User: The target is a DUF1508 domain-containing protein from Burkholderiaceae.

Target sequence: MPNREYIRNGHLIHIDVDLDAQRRWRWSYTIDGGGYTELLERGLIGENAAMMEAENDANFKVDRMPAGDAVE

Starting nanobody, numbered sequentially along the chain: QVQLQESGGGLVQPGSSLRLSCAASGFTFSDYNMHWVRQAPGKGPEWVSIIAGKLPYRNYATSVKGRFSISRDNPSKTLYLQMNSLRPEDSAVYYCARLDYSSRGRGILGFSLYRGQGTQVTVSS

Structure prediction before any mutation:
Amino acid sequence: MPNREYIRNGHLIHIDVDLDAQRRWRWSYTIDGGGYTELLERGLIGENAAMMEAENDANFKVDRMPAGDAVE
Amino acid sequence: QVQLQESGGGLVQPGSSLRLSCAASGFTFSDYNMHWVRQAPGKGPEWVSIIAGKLPYRNYATSVKGRFSISRDNPSKTLYLQMNSLRPEDSAVYYCARLDYSSRGRGILGFSLYRGQGTQVTVSS
């Protein structure tokens, strides 16, 4: 299952994409190990498109949060 | 098969410290983010802390930040929680956990929770 994991604005983002029964790509992500979010609409045709959409959604959300203080 | 085993709990007085350990086996420990969660009697589970496997990242619940410190030793496949300045409200069974979120291609979304038996921490005078 394709995934990406990175830090943005001091928050840990983990994205998973997976192919559904209709051969469409769905995505989900967590922020800081929680805050689970998933695509509620019909899946996307391409894996990369799903990954990019998830990244854009997660990045938009974390950029509006207070900067994380988790780096030690 | 994923196995997690917590230890290090006990009965202590307020203000005391404890160090919890979690021995992991059955998976590549260094690849996974690891969590501590706790559950007090009659309450739902409460997330405590996360440490990333591949990135330099840790975080804590607000109720324990500044008092608890999560760490890991990847060669020994061991997760730790250093708990300082313990309070009665920290009394709970503490679990180490691996959370795998999955979006399996049948429209079913969910996660797999792997945890041990837990270790009891009781803070009482």

Advisor: All structures and binding effects here are model predictions, so experiments might show something different.

User: What does editing the binder's leucine 55 to isoleucine do? This CDR2 residue rests against target Glu5, Tyr6 and Ile7.

Advisor: It is expected to hurt, so the start remains the reference, the best design so far. No reliable pose emerges. Both side chains are hydrophobic, which suggests that shape matters here.

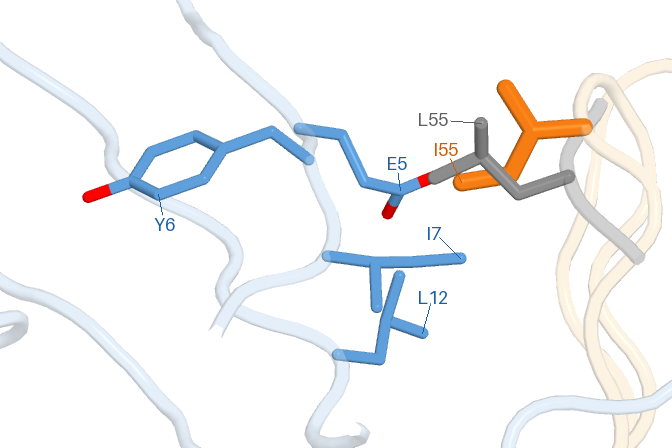
Leucine 55 to isoleucine beside target Glu5, Tyr6 and Ile7, with the old side chain gray, the new orange and target residues blue. Here and below, any dashes link polar atoms that lie close in one sampled model; the text counts only contacts that most of the models share.

User: What about asparagine 33 to histidine, arginine 58 to lysine and leucine 109 to aspartate? Asn33, in CDR1, hydrogen-bonds to target Glu5; the others only graze the target.

Advisor: Predicted binding is reduced, and the binder's placement is uncertain. Disturbing that hydrogen bond may contribute, but the edits cannot be separated.

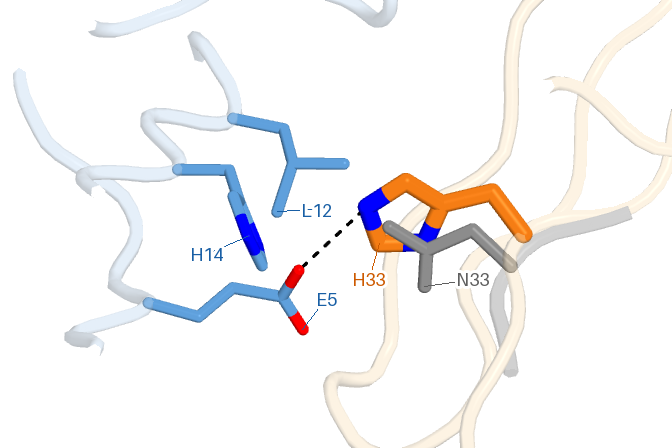
Asparagine 33 to histidine near target Glu5, Leu12 and His14.

User: And asparagine 33 to glutamate with proline 56 to arginine? The proline lightly touches target Ile7 and Val71.

Advisor: This is a poorer predicted binder, with no dependable pose. Glutamate might repel target Glu5, or losing proline might loosen CDR2.

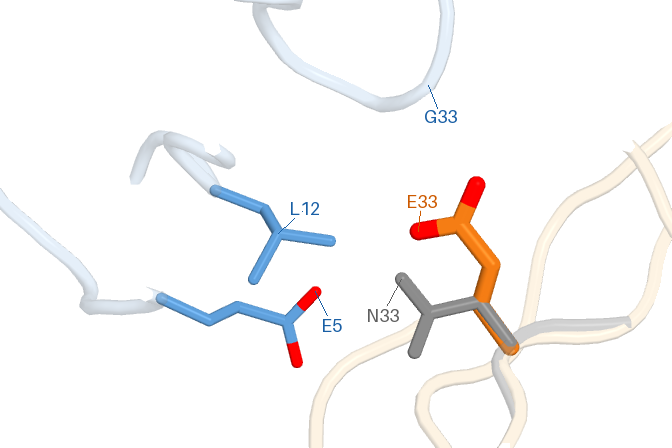
Asparagine 33 to glutamate, overlaid on the earlier pose, near target Glu5.

User: Suppose we change leucine 55 to arginine, at the contact with target Glu5, Tyr6 and Ile7?

Advisor: The modelled interaction gets weaker, and the new contacts are unresolved. Despite the nearby acid, this patch seems to prefer leucine to a long, charged chain.

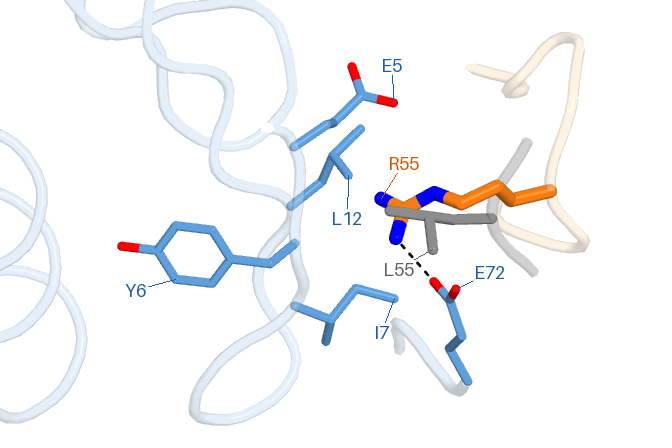
Leucine 55 to arginine beside target Glu5, Tyr6 and Ile7.

User: How do asparagine 33 to histidine and arginine 58 to lysine fare with tyrosine 101 to proline? That CDR3 tyrosine lies against target Thr30 and Tyr36.

Advisor: They are predicted to destabilize the complex, leaving no clear pose. Proline could distort CDR3, but the other two edits also appear in an earlier unfavorable step.

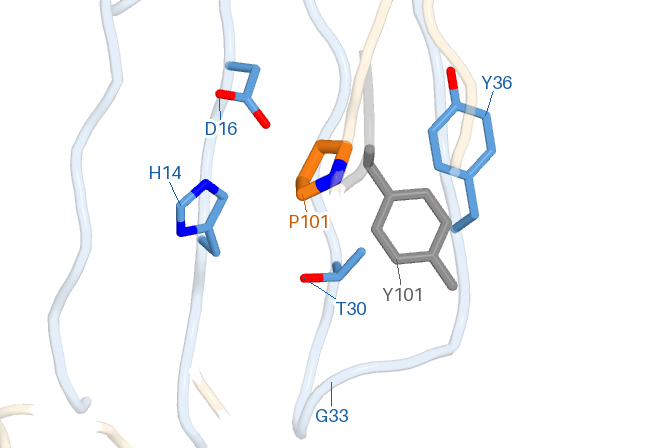
Tyrosine 101 to proline near target Thr30 and Tyr36.

User: What about arginine 58 to lysine, tyrosine 101 to serine and glycine 105 to arginine? The glycine brushes target Asp18.

Advisor: Predicted binding is essentially unchanged, and the reference stays. In a shifted pose, Lys58 bonds backbone to backbone with target Val71 and meets Glu72. Binder Ser101 grazes target His14 and Asp16, while the new arginine finds no steady partner. Gains and losses may cancel.

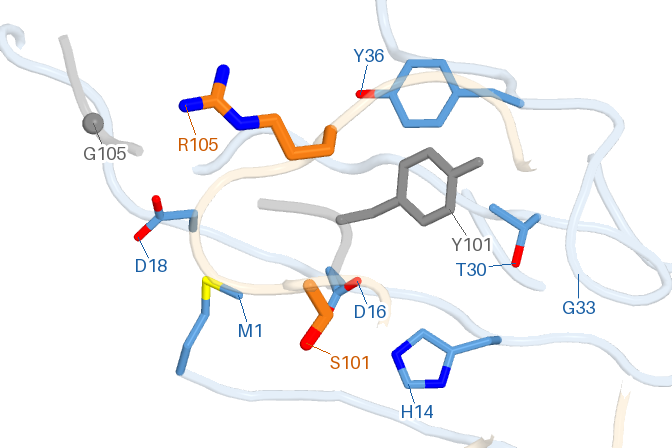
Tyrosine 101 to serine and glycine 105 to arginine near target His14, Asp16 and Asp18.

User: And leucine 55 to isoleucine with arginine 104 to phenylalanine and leucine 109 to threonine? Arg104 skims target Asp18, and Leu109 skims target Arg26, Tyr36 and Glu38.

Advisor: This step is expected to hurt. No trustworthy pose results, and Ile55, unfavorable alone, could account for the loss.

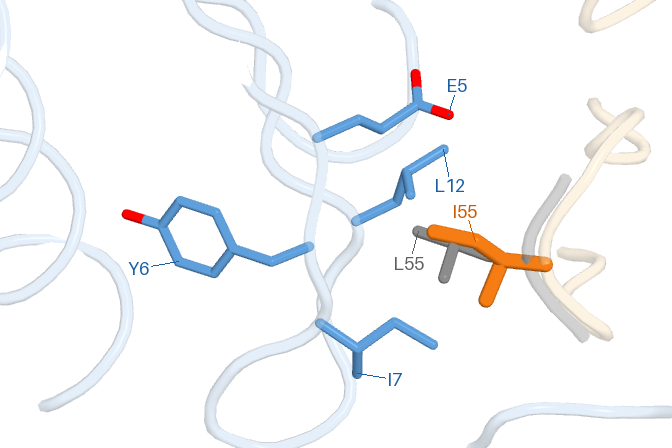
Leucine 55 to isoleucine among target Glu5, Tyr6, Ile7 and Leu12.

User: What does isoleucine 50 to glutamate do? This CDR2 residue lightly touches target Leu12, Asp32 and Gly33.

Advisor: Predicted binding is reduced. The pose is uncertain, but a negative charge plausibly sits poorly between a hydrophobic residue and another acid.

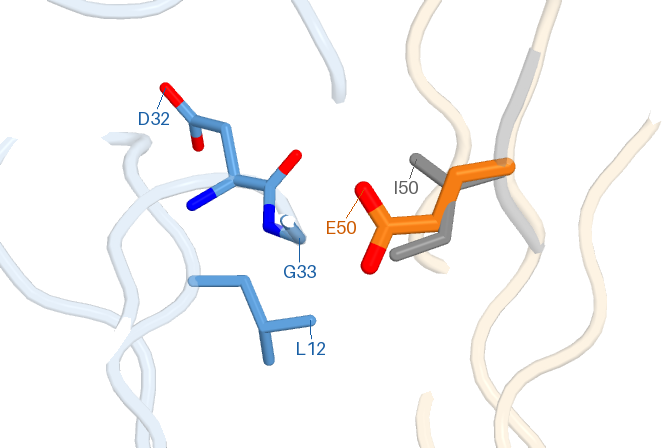
Isoleucine 50 to glutamate, overlaid on the earlier pose, near target Leu12, Asp32 and Gly33.

User: And tyrosine 57 to tryptophan? This CDR2 ring lies against target Ile7, His11, Leu12, Asp32 and Ala70, hydrogen-bonding to Asp32.

Advisor: The modelled interaction gets stronger, making this the reference. The pose shifts, and Trp57 covers target Ile7, Leu12 and Asp32 while hydrogen-bonding to the Gly10 backbone. Its indole probably suits the site by combining a broad hydrophobic face with a hydrogen-bond donor.

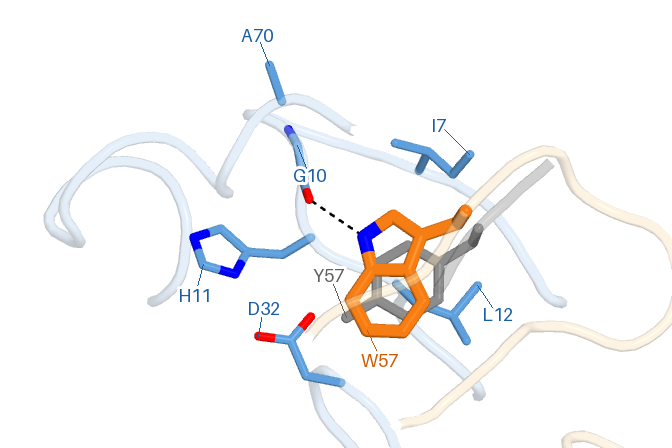
Tyrosine 57 to tryptophan beside target Ile7, Gly10, Leu12 and Asp32.

User: What about tyrosine 101 to serine with serine 102 to phenylalanine? Both sit by target Tyr36, Ser102 only just reaching it.

Advisor: The pair is expected to help, and both join the reference. The binder repositions, with Ser101 hydrogen-bonding to target Asp16 and Phe102 spreading over target Met1, Asp16, Val17, Asp18, Arg26, Trp27 and Ser28. Binder His35 also settles against target Gly33. The small serine may let its neighbor reach these strands.

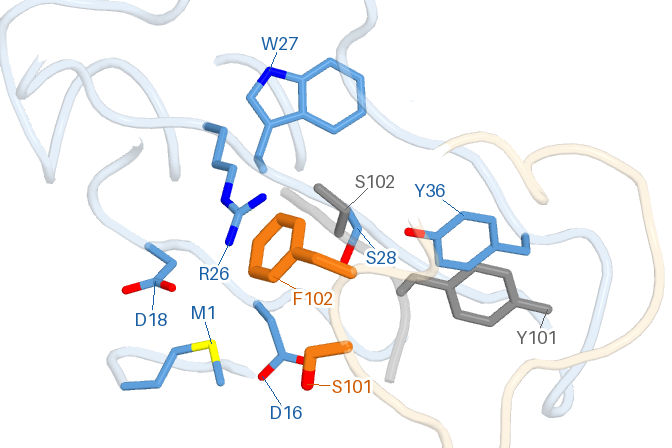
Tyrosine 101 to serine and serine 102 to phenylalanine near target Asp16 and Trp27, with the old binder overlaid on the new pose.

User: What if we return tryptophan 57 to tyrosine? It now touches target Ile7, Leu12, Asp32 and Ala70 and bonds to Gly10.

Advisor: That gives a poorer predicted binder. Tyr57 contacts target Ile7, His11 and Leu12 and bonds to Asp32 instead of Gly10, apparently a less useful arrangement.

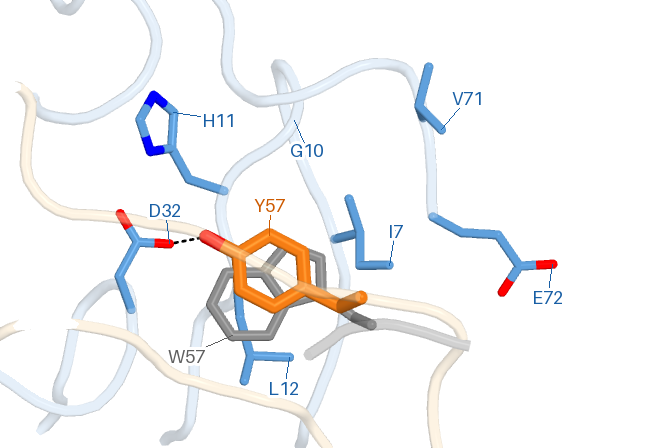
Tryptophan 57 to tyrosine near target Gly10, His11 and Asp32.

User: And serine 101 to tyrosine, where the serine bonds to target Asp16?

Advisor: Predicted binding is greatly reduced. Tyr101 lies on target Thr30, Gly33, Gly34 and Tyr36 in a shifted pose. Binder His35 loses target Gly33, and binder Arg58 loses its backbone bond to target Val71. Alongside Phe102, at least, the bulky ring seems to displace the binder.

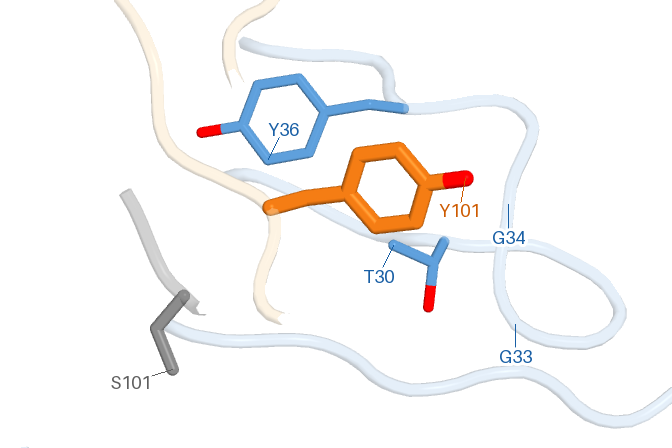
Serine 101 to tyrosine near target Thr30 and Tyr36, with the old binder overlaid on the new pose.

User: How about glycine 53 to aspartate, leucine 55 to valine and phenylalanine 111 to leucine? Gly53 makes a backbone hydrogen bond to target Glu5, which the leucine also touches; Phe111 grazes target Gly33.

Advisor: They are predicted to destabilize the complex severely, with no reliable pose. Aspartate may repel target Glu5, and valine branches near the backbone like the unfavorable isoleucine, but no edit is isolated.

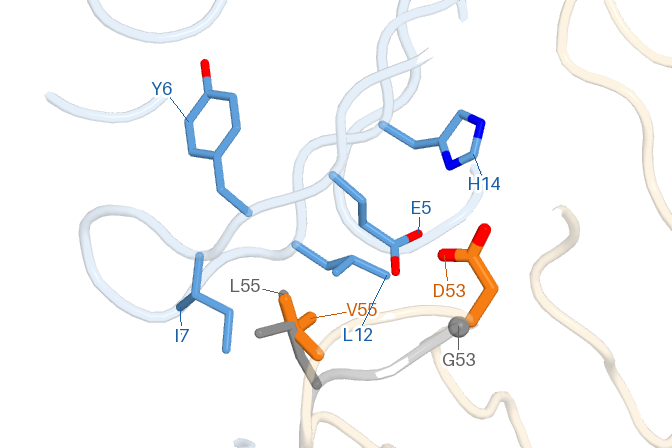
Leucine 55 to valine and glycine 53 to aspartate beside target Glu5, Tyr6 and Ile7.

User: And leucine 99 to valine, phenylalanine 102 to serine and serine 103 to proline? Leu99 brushes target Thr30 and Gly33, Phe102 covers the target patch around Trp27, and Ser103 has no steady partner.

Advisor: Predicted binding is improved, and all three enter the reference. Pro103 takes over target Asp16 to Asp18 and Arg26 to Ser28. Binder Ser102 touches target Met1 and makes a backbone hydrogen bond to Tyr36, while the valine has no lasting contact. Binder Asn59 and Lys65 gain hydrogen bonds to target Asp69. Proline may stiffen the loop while covering the patch, though the credit belongs to the group.

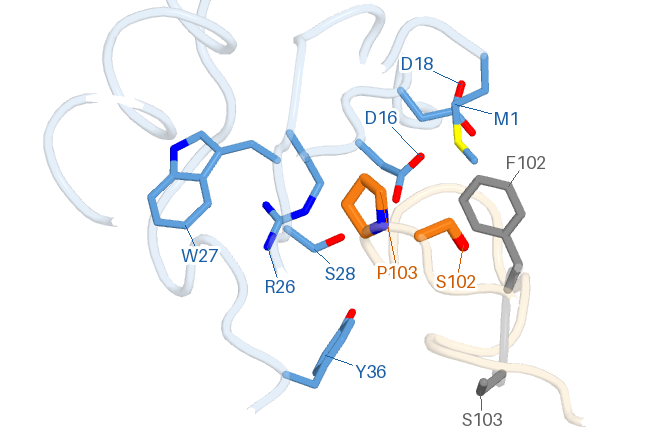
Serine 103 to proline and phenylalanine 102 to serine near target Trp27 and Tyr36, with the old binder overlaid on the new pose.

User: What about arginine 58 to isoleucine, serine 101 to threonine and arginine 106 to tyrosine? Arg58 shares a backbone bond with target Val71, Ser101 bonds to target Asp16 and touches Tyr36, and Arg106 lacks a steady partner.

Advisor: The modelled interaction gets much weaker, and no clear pose remains to explain it. Branching near the backbone at 58 or 101 is one possible cause.

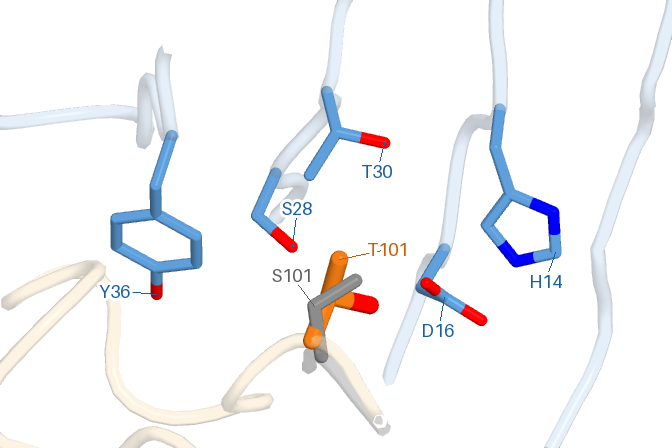
Serine 101 to threonine, overlaid on the earlier pose, near target Asp16 and Tyr36.

User: And arginine 58 to phenylalanine, asparagine 59 to arginine and glycine 105 to tyrosine? Asn59 bonds to target Asp69 and touches Ala70; Gly105 skims target Asp20 and Arg26.

Advisor: This is a far poorer predicted binder. Phe58 meets target Glu72 without the Val71 bond, Arg59 bonds to the backbone of target Gly10 and Asp69, and Tyr105 grazes target Asp18. As the pose shifts, binder Leu55 loses target Glu5, Trp57 loses target Ala70, and Lys65 loses its hydrogen bond to target Asp69. These losses probably outweigh the gains.

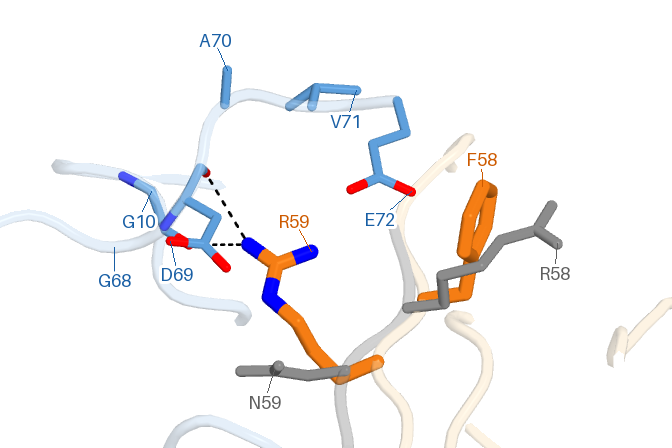
Asparagine 59 to arginine and arginine 58 to phenylalanine near target Gly10, Asp69 and Glu72.

User: What do histidine 35 to asparagine and arginine 58 to leucine do? His35 now just brushes target Gly33, and Arg58 has its backbone bond to target Val71.

Advisor: They are expected to hurt considerably. Leu58 keeps that bond, while Asn35 has no steady contact. The shifted binder gains contacts with target His14, Gly33 and Glu72, but its Asn59 and Lys65 lose their hydrogen bonds to target Asp69, which may matter more.

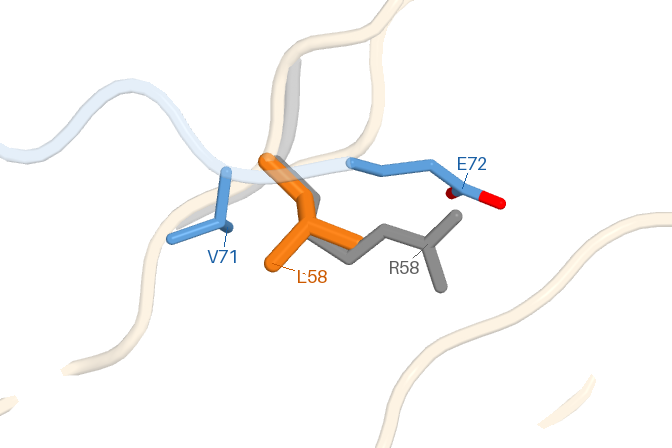
Arginine 58 to leucine beside target Val71 and Glu72.

User: What does tryptophan 57 to tyrosine do in this reference? The ring still touches target Ile7, Leu12, Asp32 and Ala70 and bonds to Gly10.

Advisor: Predicted binding is sharply reduced. Tyr57 packs similarly but bonds to target Asp32, and binder Arg58, Asn59 and Lys65 lose their hydrogen bonds to target Val71 and Asp69. Tryptophan may help align this stretch with the target's tail.

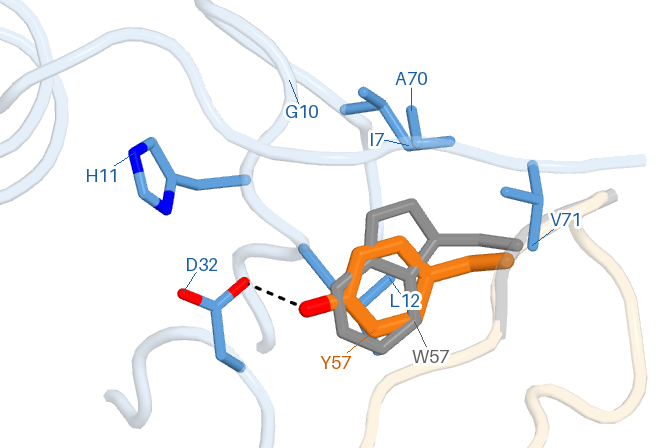
Tryptophan 57 to tyrosine near target Gly10, Asp32 and Val71.

User: Which design is best overall?

Advisor: The current reference, which differs from the start by Trp57, Val99, Ser101 and Pro103: QVQLQESGGGLVQPGSSLRLSCAASGFTFSDYNMHWVRQAPGKGPEWVSIIAGKLPWRNYATSVKGRFSISRDNPSKTLYLQMNSLRPEDSAVYYCARVDSSPRGRGILGFSLYRGQGTQVTVSS

It is a far better predicted binder than the start, with moderate confidence in its modelled interface.

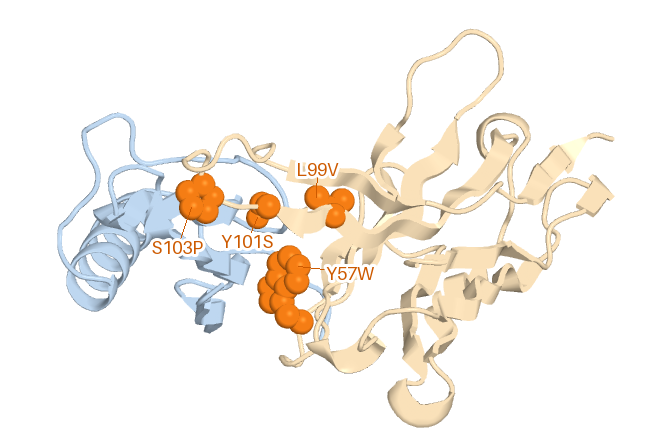
The whole complex, with the target pale blue, the binder pale orange and side chains that differ from the start as orange spheres.

User: What does this target want from a binder?

Advisor: In CDR2, the predictions favor leucine at 55 against target Glu5 to Ile7, and tryptophan at 57 covering target Ile7 and Leu12 while bonding to Gly10. In CDR3, they favor a small polar serine at 101 for target Asp16 and a nonpolar ring over the strands around target Trp27, supplied in the best design by Pro103. Polar contacts complete the interface: binder Asn33 with target Glu5, and binder Asn59, Lys65 and the backbone at 58 with the target's tail at Asp69 and Val71.

They disfavor isoleucine or arginine at 55, glutamate at 50, and tyrosine at 57 or, beside Phe102, at 101. More tentatively, since those edits come in groups, they argue against acids near target Glu5 and hydrophobic replacements for binder Arg58.